Substitutions in a minibinder against a Pythium oligandrum GST domain protein

The target is a GST C-terminal domain-containing protein from Pythium oligandrum, possibly a single domain of the full protein.

Target sequence: MTVDGVTYLQSMAIARYAGRLGGFYPTDPLAAFKVDEIMESMCEVFETIVDIVIYTPDADQKAKKIVTLKARLEVVFAFIESKIQSKFLFGDEMTLADIHLFDFFAHGVLVACPEYTLESFPKITATIETVKAMPKIAAYLAARP

The site is mostly helical, with a few loops, and mixes nonpolar side chains with polar and charged ones. An 84-residue minibinder meets it with two helices.

Starting binder sequence: MRRRRRRRRDERRRRRRRRRDDDDELERFLLFVFSYFIDFFILILQAAMDKGDEPAAKQYEKILKRFEEEFKFIEEMAEEIERR

The predicted pose of the binder on its target:
Amino acid sequence: MTVDGVTYLQSMAIARYAGRLGGFYPTDPLAAFKVDEIMESMCEVFETIVDIVIYTPDADQKAKKIVTLKARLEVVFAFIESKIQSKFLFGDEMTLADIHLFDFFAHGVLVACPEYTLESFPKITATIETVKAMPKIAAYLAARP
Amino acid sequence: MRRRRRRRRDERRRRRRRRRDDDDELERFLLFVFSYFIDFFILILQAAMDKGDEPAAKQYEKILKRFEEEFKFIEEMAEEIERR
Repeated sequence: MTVDGVTYLQSMAIARYAGRLGGFYPTDPLAAFKVDEIMESMCEVFETIVDIVIYTPDADQKAKKIVTLKARLEVVFAFIESKIQSKFLFGDEMTLADIHLFDFFAHGVLVACPEYTLESFPKITATIETVKAMPKIAAYLAARP
Repeated sequence: MRRRRRRRRDERRRRRRRRRDDDDELERFLLFVFSYFIDFFILILQAAMDKGDEPAAKQYEKILKRFEEEFKFIEEMAEEIERR
């Protein structure tokens, strides 16, 4: 448990460092706080995803936890949806939060709940499709096993 | 005599099964969490390359190399579990 938290914390610290290097993480403190707020909301739900995927072998308990996961996703995605102002969460320039949003959905949510859809979240859908369509990202996804 | 041998063998099999199940759970956790973050860092790298930011992309390659080394260590641990 504690080891798991340390690993995740280190990875998010490295991700923010990478974001600064590439210009995906803003230098303005308020803008940085808003990016962090979005990313932390997904991190909290990711812990539930891990519990479902790794620690819940019983099918009846897994189904109950997936109902709870869906309820949490509706709240978090409604919040994120309300924050998308244009092409990306914070404008016309991509941030770390947009990249993480795609990874969280594709490699977190859909692993725990393959039937989950973004029908209620057209802005999130458009942002994810924009990230997926970037040429180098698209090539990576096509080559991925 | 035969019944005693079967009972000892069955007890050994149950102990090995429990240890294997715990090791499998840890392996699955590490592979899932590391795979998630490796994907995330590759996406950041690809986004930097799409912007044409070569210096940033080189720094991301260093980060990925660190994670790949950690992932290789996890794979070695998984192979050790399989040998048990």

All structures and outcomes here are computed, not measured. Substitutions are always in the binder, and target residues are labelled as such.

Design 1. In the E25→I/Y60→V variant, predicted recognition of the target is better than at the start. Position 25, in the first helix, still rests against target Y55, now with a nonpolar side chain that may suit the ring better. In the second helix, V60 gives up tyrosine's hydrogen bonds to the backbone of target A18 and G22 and only grazes them, while binder F41 gains contact with target A18. Neither substitution can be credited alone. This becomes the running best.

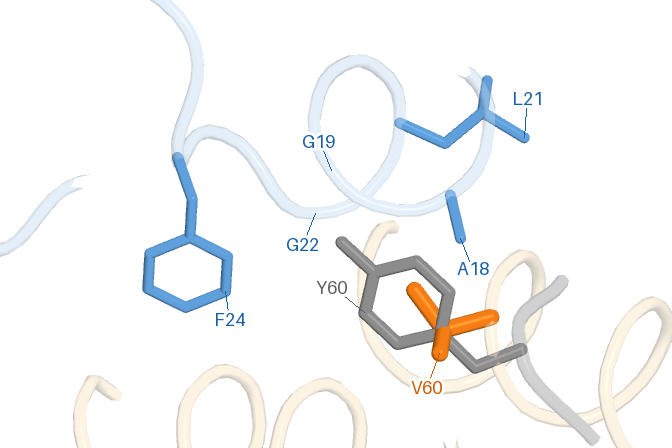
Y60→V beside target A18, L21 and G22, with the old side chain gray, the new one orange and target residues blue. Dashes in these pictures mark polar contacts in a single prediction; the text goes by what most predictions agree on, which may be fewer bonds.

Design 2. The V33→I/A48→I substitutions enhance predicted affinity for the target. V33 only brushes target V50, whereas I33 reaches target F46. I48 keeps alanine's contact with target F24 and adds target G22. Larger nonpolar side chains plausibly fill spare room along the first helix. Both are carried forward in the new running best.

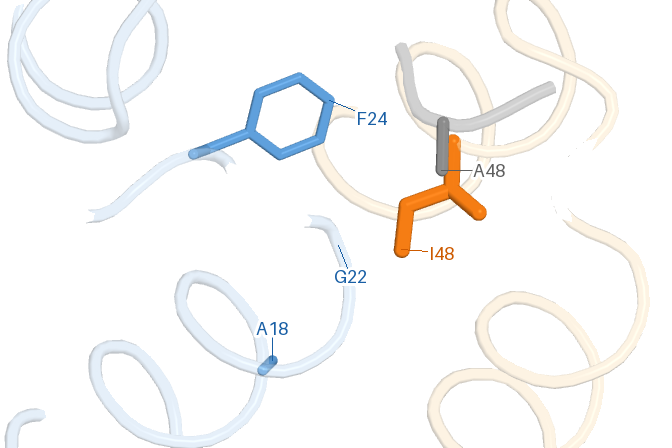
A48→I with target A18, G22 and F24.

Design 3. One would expect the Y36→L/I42→F variant, compared with the running best, to bind far more weakly. L36 still meets target F46 and H107 but loses tyrosine's contacts with target D103 and F104 and its hydrogen bond to target H100. Position 42 stays against target Y140, so the missing tyrosine is the likelier cause. The pair is dropped.

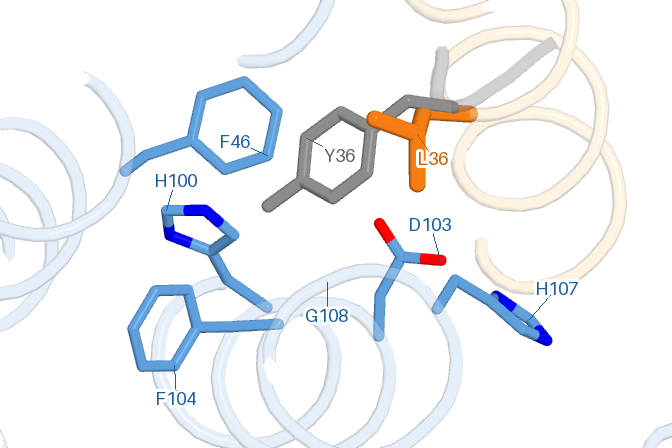
Y36→L with target F46, H100, D103, F104 and H107.

Design 4. The F29→Y/L30→Q mutant should bind about as well as the running best. Y29 keeps target V50 and Y55 but lets go of target V3 and D4, suggesting that those two loop contacts matter little. Position 30 has no lasting contact in either form. The running best stands.

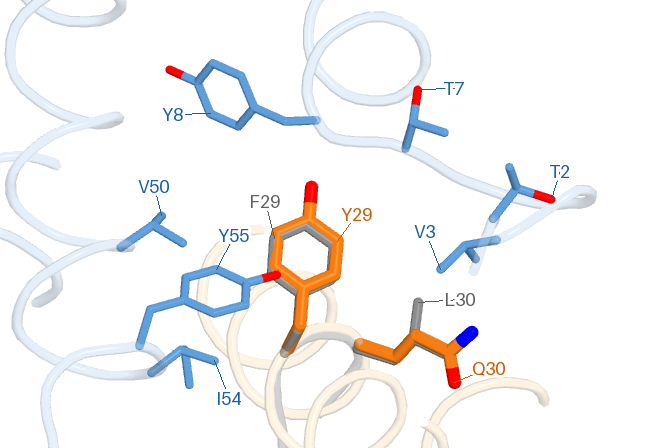
F29→Y/L30→Q with target V3, V50 and Y55.

Design 5. Relative to the running best, D39→S/D50→Q seems to leave modelled complex formation largely unaffected. S39 loses a salt bridge to target R144, but it escapes the like charge of target D103 and hydrogen-bonds to target D103 and H107. These effects may cancel. Q50 preserves aspartate's contacts, including the hydrogen bond to the backbone of target K136. Neither is kept.

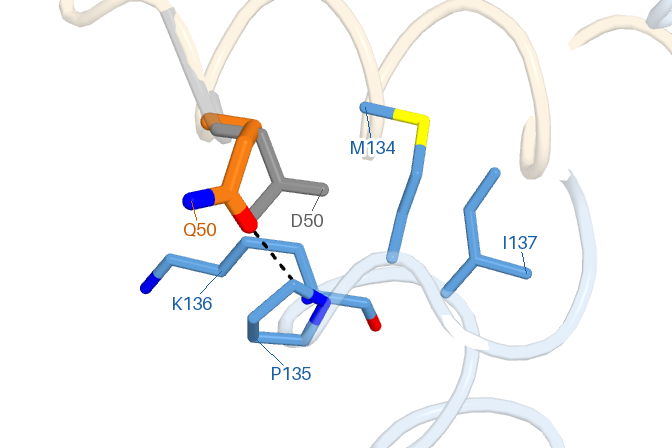
D50→Q with target M134, P135 and K136.

Design 6. The computed interface for F29→Y/F34→T is likely on a par with that of the running best. Y29 again holds only target V50 and Y55. Position 34 makes no stable contact before or after, which may be why its ring is dispensable. The running best is unchanged.

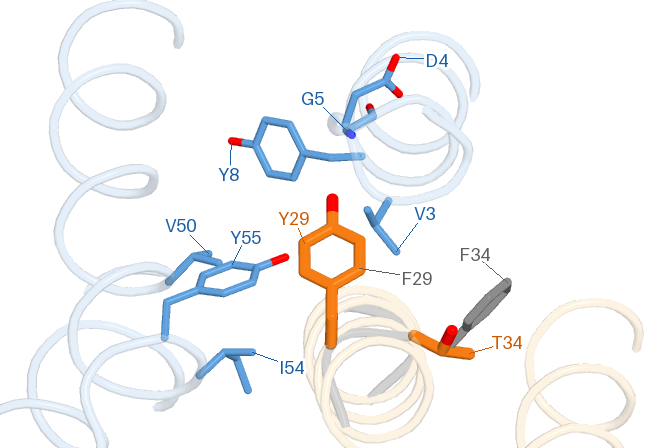
F29→Y/F34→T with target V3, D4, V50 and Y55.

Design 7. In the I42→S/Q59→E variant, predicted recognition is essentially intact. S42 still touches target Y140, and E59, in the second helix, still lies against target L21. Both contacts apparently tolerate a more polar side chain, but the pair is not adopted.

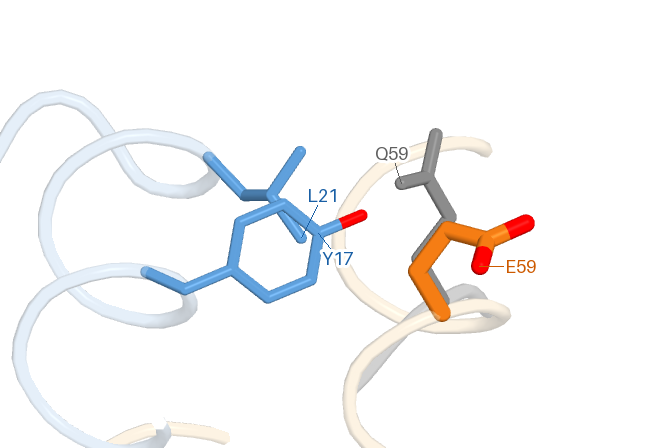
Q59→E with target Y17 and L21.

Design 8. The I48→M/K51→T substitutions sharply reduce predicted affinity. M48 retains target G22 and F24 and adds target L21. The shorter T51 stays on target F24 but loses lysine's hydrogen bond to the backbone of target G22. Binder F41 and F67 also lose target A18 and S11, respectively. The missing bond or shifted packing could be responsible, and both substitutions are discarded.

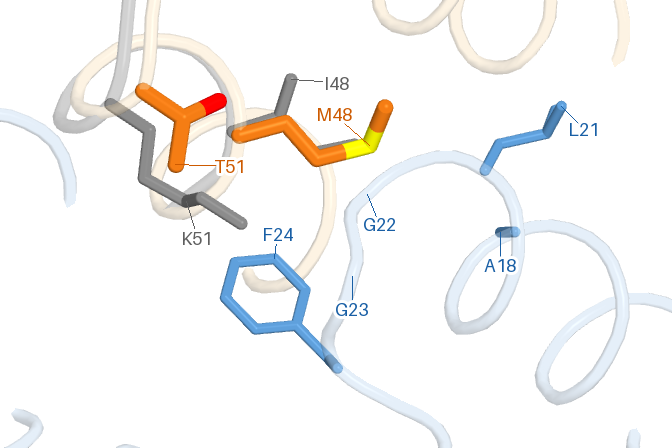
I48→M/K51→T with target L21, G22 and F24.

Design 9. One would expect F37→W/L43→Q to bind more weakly than the running best. W37 covers target Y8, S11 and M12, just as phenylalanine does. Q43 gains a hydrogen bond to target D103 but gives up leucine's packing against target I99 and I137. A polar amide is probably a poor match for that nonpolar patch. The pair is set aside.

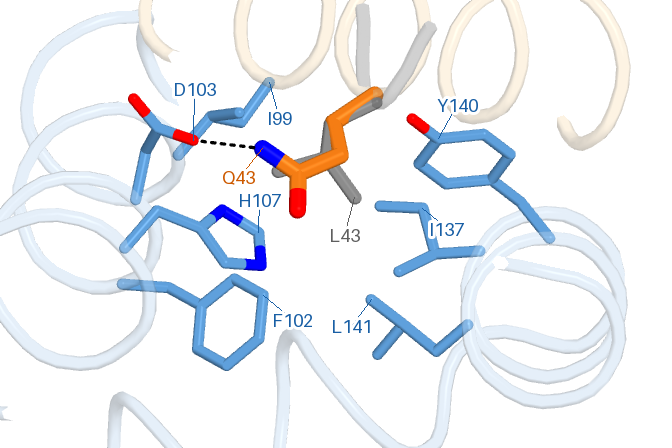
L43→Q with target I99, F102, D103 and I137.

Design 10. The R28→Y/Y36→N mutant is expected to bind less avidly than the running best. Y28 loses arginine's hydrogen bonds to the backbone of target V53 and I54 and scarcely reaches the latter. N36 keeps target F46 and bonds to the backbone of target H107, but no longer meets target H100, D103 or F104. Either loss could matter, and neither substitution is retained.

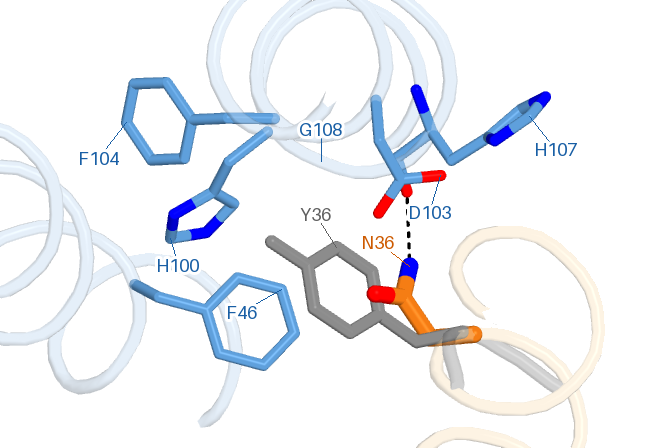
Y36→N with target F46, H100, F104 and H107.

Design 11. Relative to the running best, F29→Y/I42→S seems to make little difference to predicted complex formation. Y29 now hydrogen-bonds to the backbone of target D4, and S42 to target Y140. The new bonds may merely replace bonds to water. The running best stays.

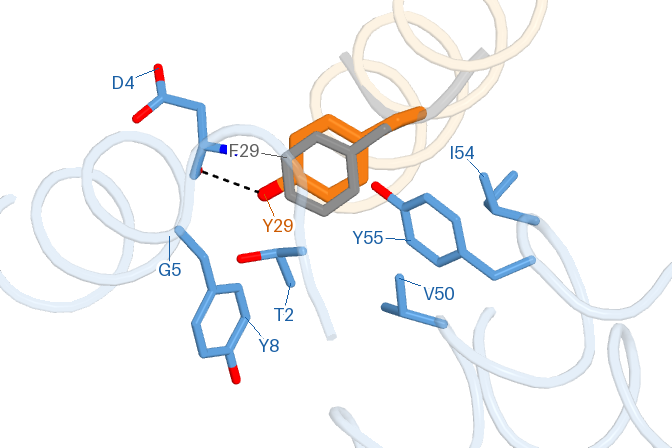
F29→Y with target D4, V50 and Y55.

Design 12. The computed interface for F40→Q/F41→M is likely worse than that of the running best. F40 spans target A15, L96, I99, H100 and D103, of which Q40 retains only H100. M41 keeps target A18 but loses target I14 and A15. Removing both rings strips away much nonpolar packing, the probable cause. The pair is dropped.

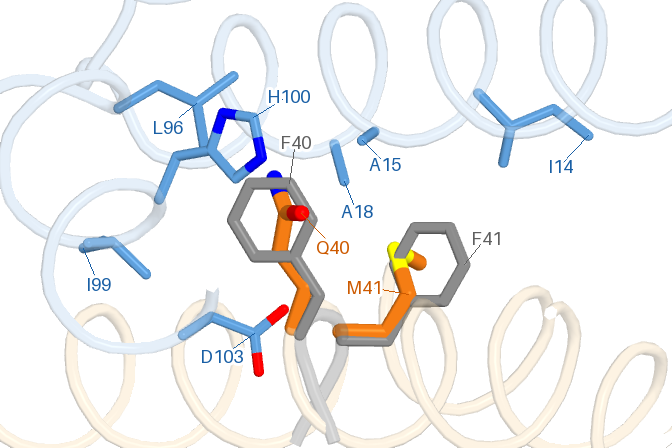
F40→Q/F41→M with target I14, A15, L96, I99 and H100.

Design 13. In the A47→L/F67→L variant, predicted recognition is poorer. L47 extends beyond target F24 to target M94, I99, M134 and I137, but neighbouring binder I48 loses target F24. In the second helix, L67 fails to hold target S11 and I14. Crowding at 47 or the missing ring at 67 may outweigh the added contacts. Neither is kept.

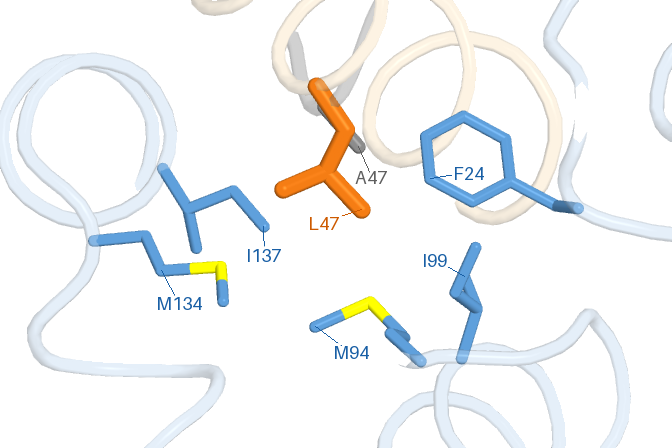
A47→L with target F24, M94, I99, M134 and I137.

Design 14. The Y36→M/D50→W substitutions reduce predicted affinity. Of tyrosine's partners, M36 retains only target F46. W50 still lies along target M134, P135 and K136 but loses the backbone hydrogen bond to the last. Both losses may contribute, and the running best stands.

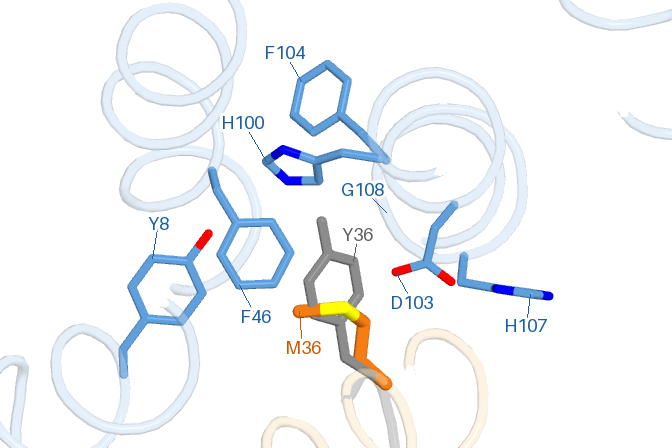
Y36→M with target F46, H100, F104 and H107.

Design 15. One would expect Y36→F/I44→P to bind far more weakly than the running best. The binder cannot be placed reliably, so no new contacts are available to explain this. I44 normally sits against target A18, L96 and I99, and proline, lacking a backbone NH, probably disrupts the first helix there. The effect of F36 alone remains unknown. Both are discarded.

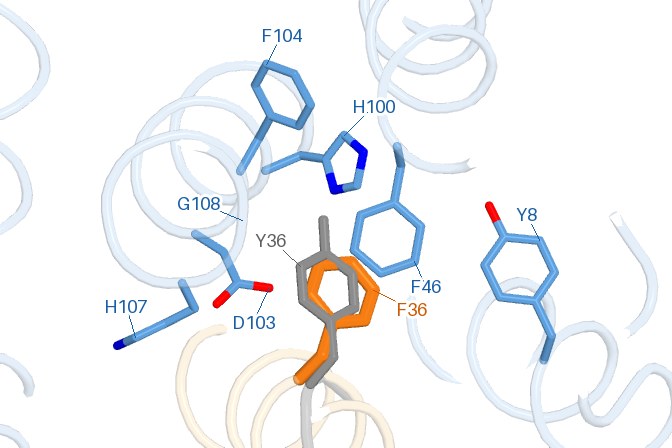
Y36→F with target F46, H100, F104 and H107.

Design 16. The F40→R/M49→I mutant is expected to bind much as the running best does. R40 loses target A15, L96 and I99 but forms a salt bridge with target D103 and a hydrogen bond to target H100. These may supply compensation that Q40 lacks in design 12. Binder Y36 loses its own bond to target H100, suggesting that this bond is replaceable. Position 49 stays against target K136. The pair is not adopted.

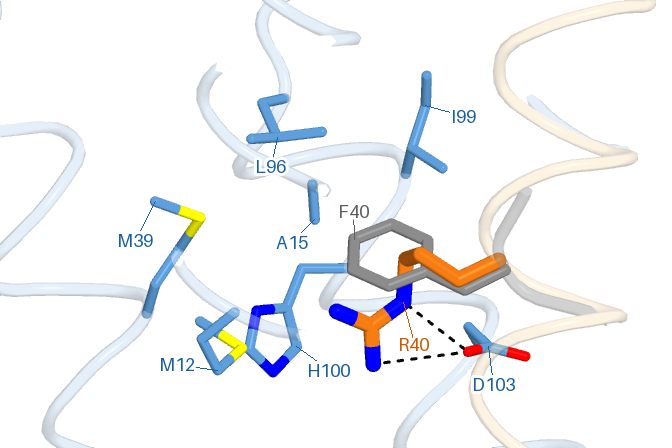
F40→R with target A15, L96, I99, H100 and D103.

The overall best is design 2, which carries E25→I/V33→I/A48→I/Y60→V. It is predicted to bind far better than the starting design, and its interface is modelled with confidence.

Final binder sequence: MRRRRRRRRDERRRRRRRRRDDDDILERFLLFIFSYFIDFFILILQAIMDKGDEPAAKQVEKILKRFEEEFKFIEEMAEEIERR

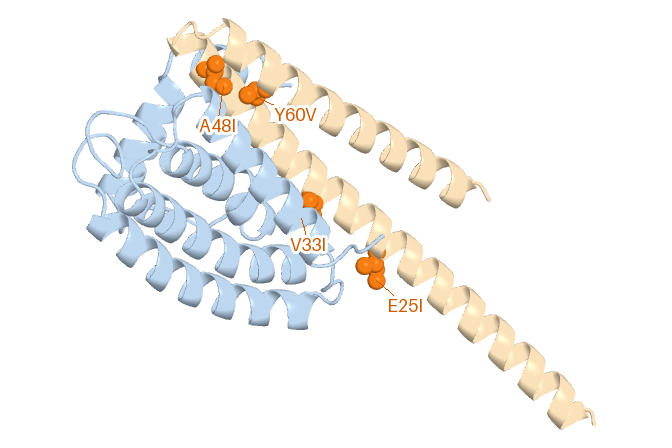
The final complex, with the target pale blue, the binder pale orange and the side chains of E25→I/V33→I/A48→I/Y60→V as orange spheres.

For this target, the predictions favor a long, mostly nonpolar helical face, although paired substitutions leave each position's role an inference. At its centre, binder Y36 spans target F46, H100, F104 and H107, F40 and F41 flank target A15, and L43 and I44 cover target I99. Position 40 appears to accept either a ring or an arginine that pairs with target D103. The favored design also has isoleucines at 25, 33 and 48 and valine at 60, with aromatic packing from binder F32, F37 and F67. Binder R28, K51 and either D or Q at 50 add hydrogen bonds to the target backbone.

Binder positions 29, 30, 34, 39, 42, 49 and 59 tolerate the substitutions tried, with no predicted gain. The predictions argue against nonaromatic residues at 36, glutamine at 40 or 43, proline within the first helix, and giving up the side chains that bond to the target backbone. Extra contacts, such as those of L47 or M48, do not by themselves ensure better predicted binding.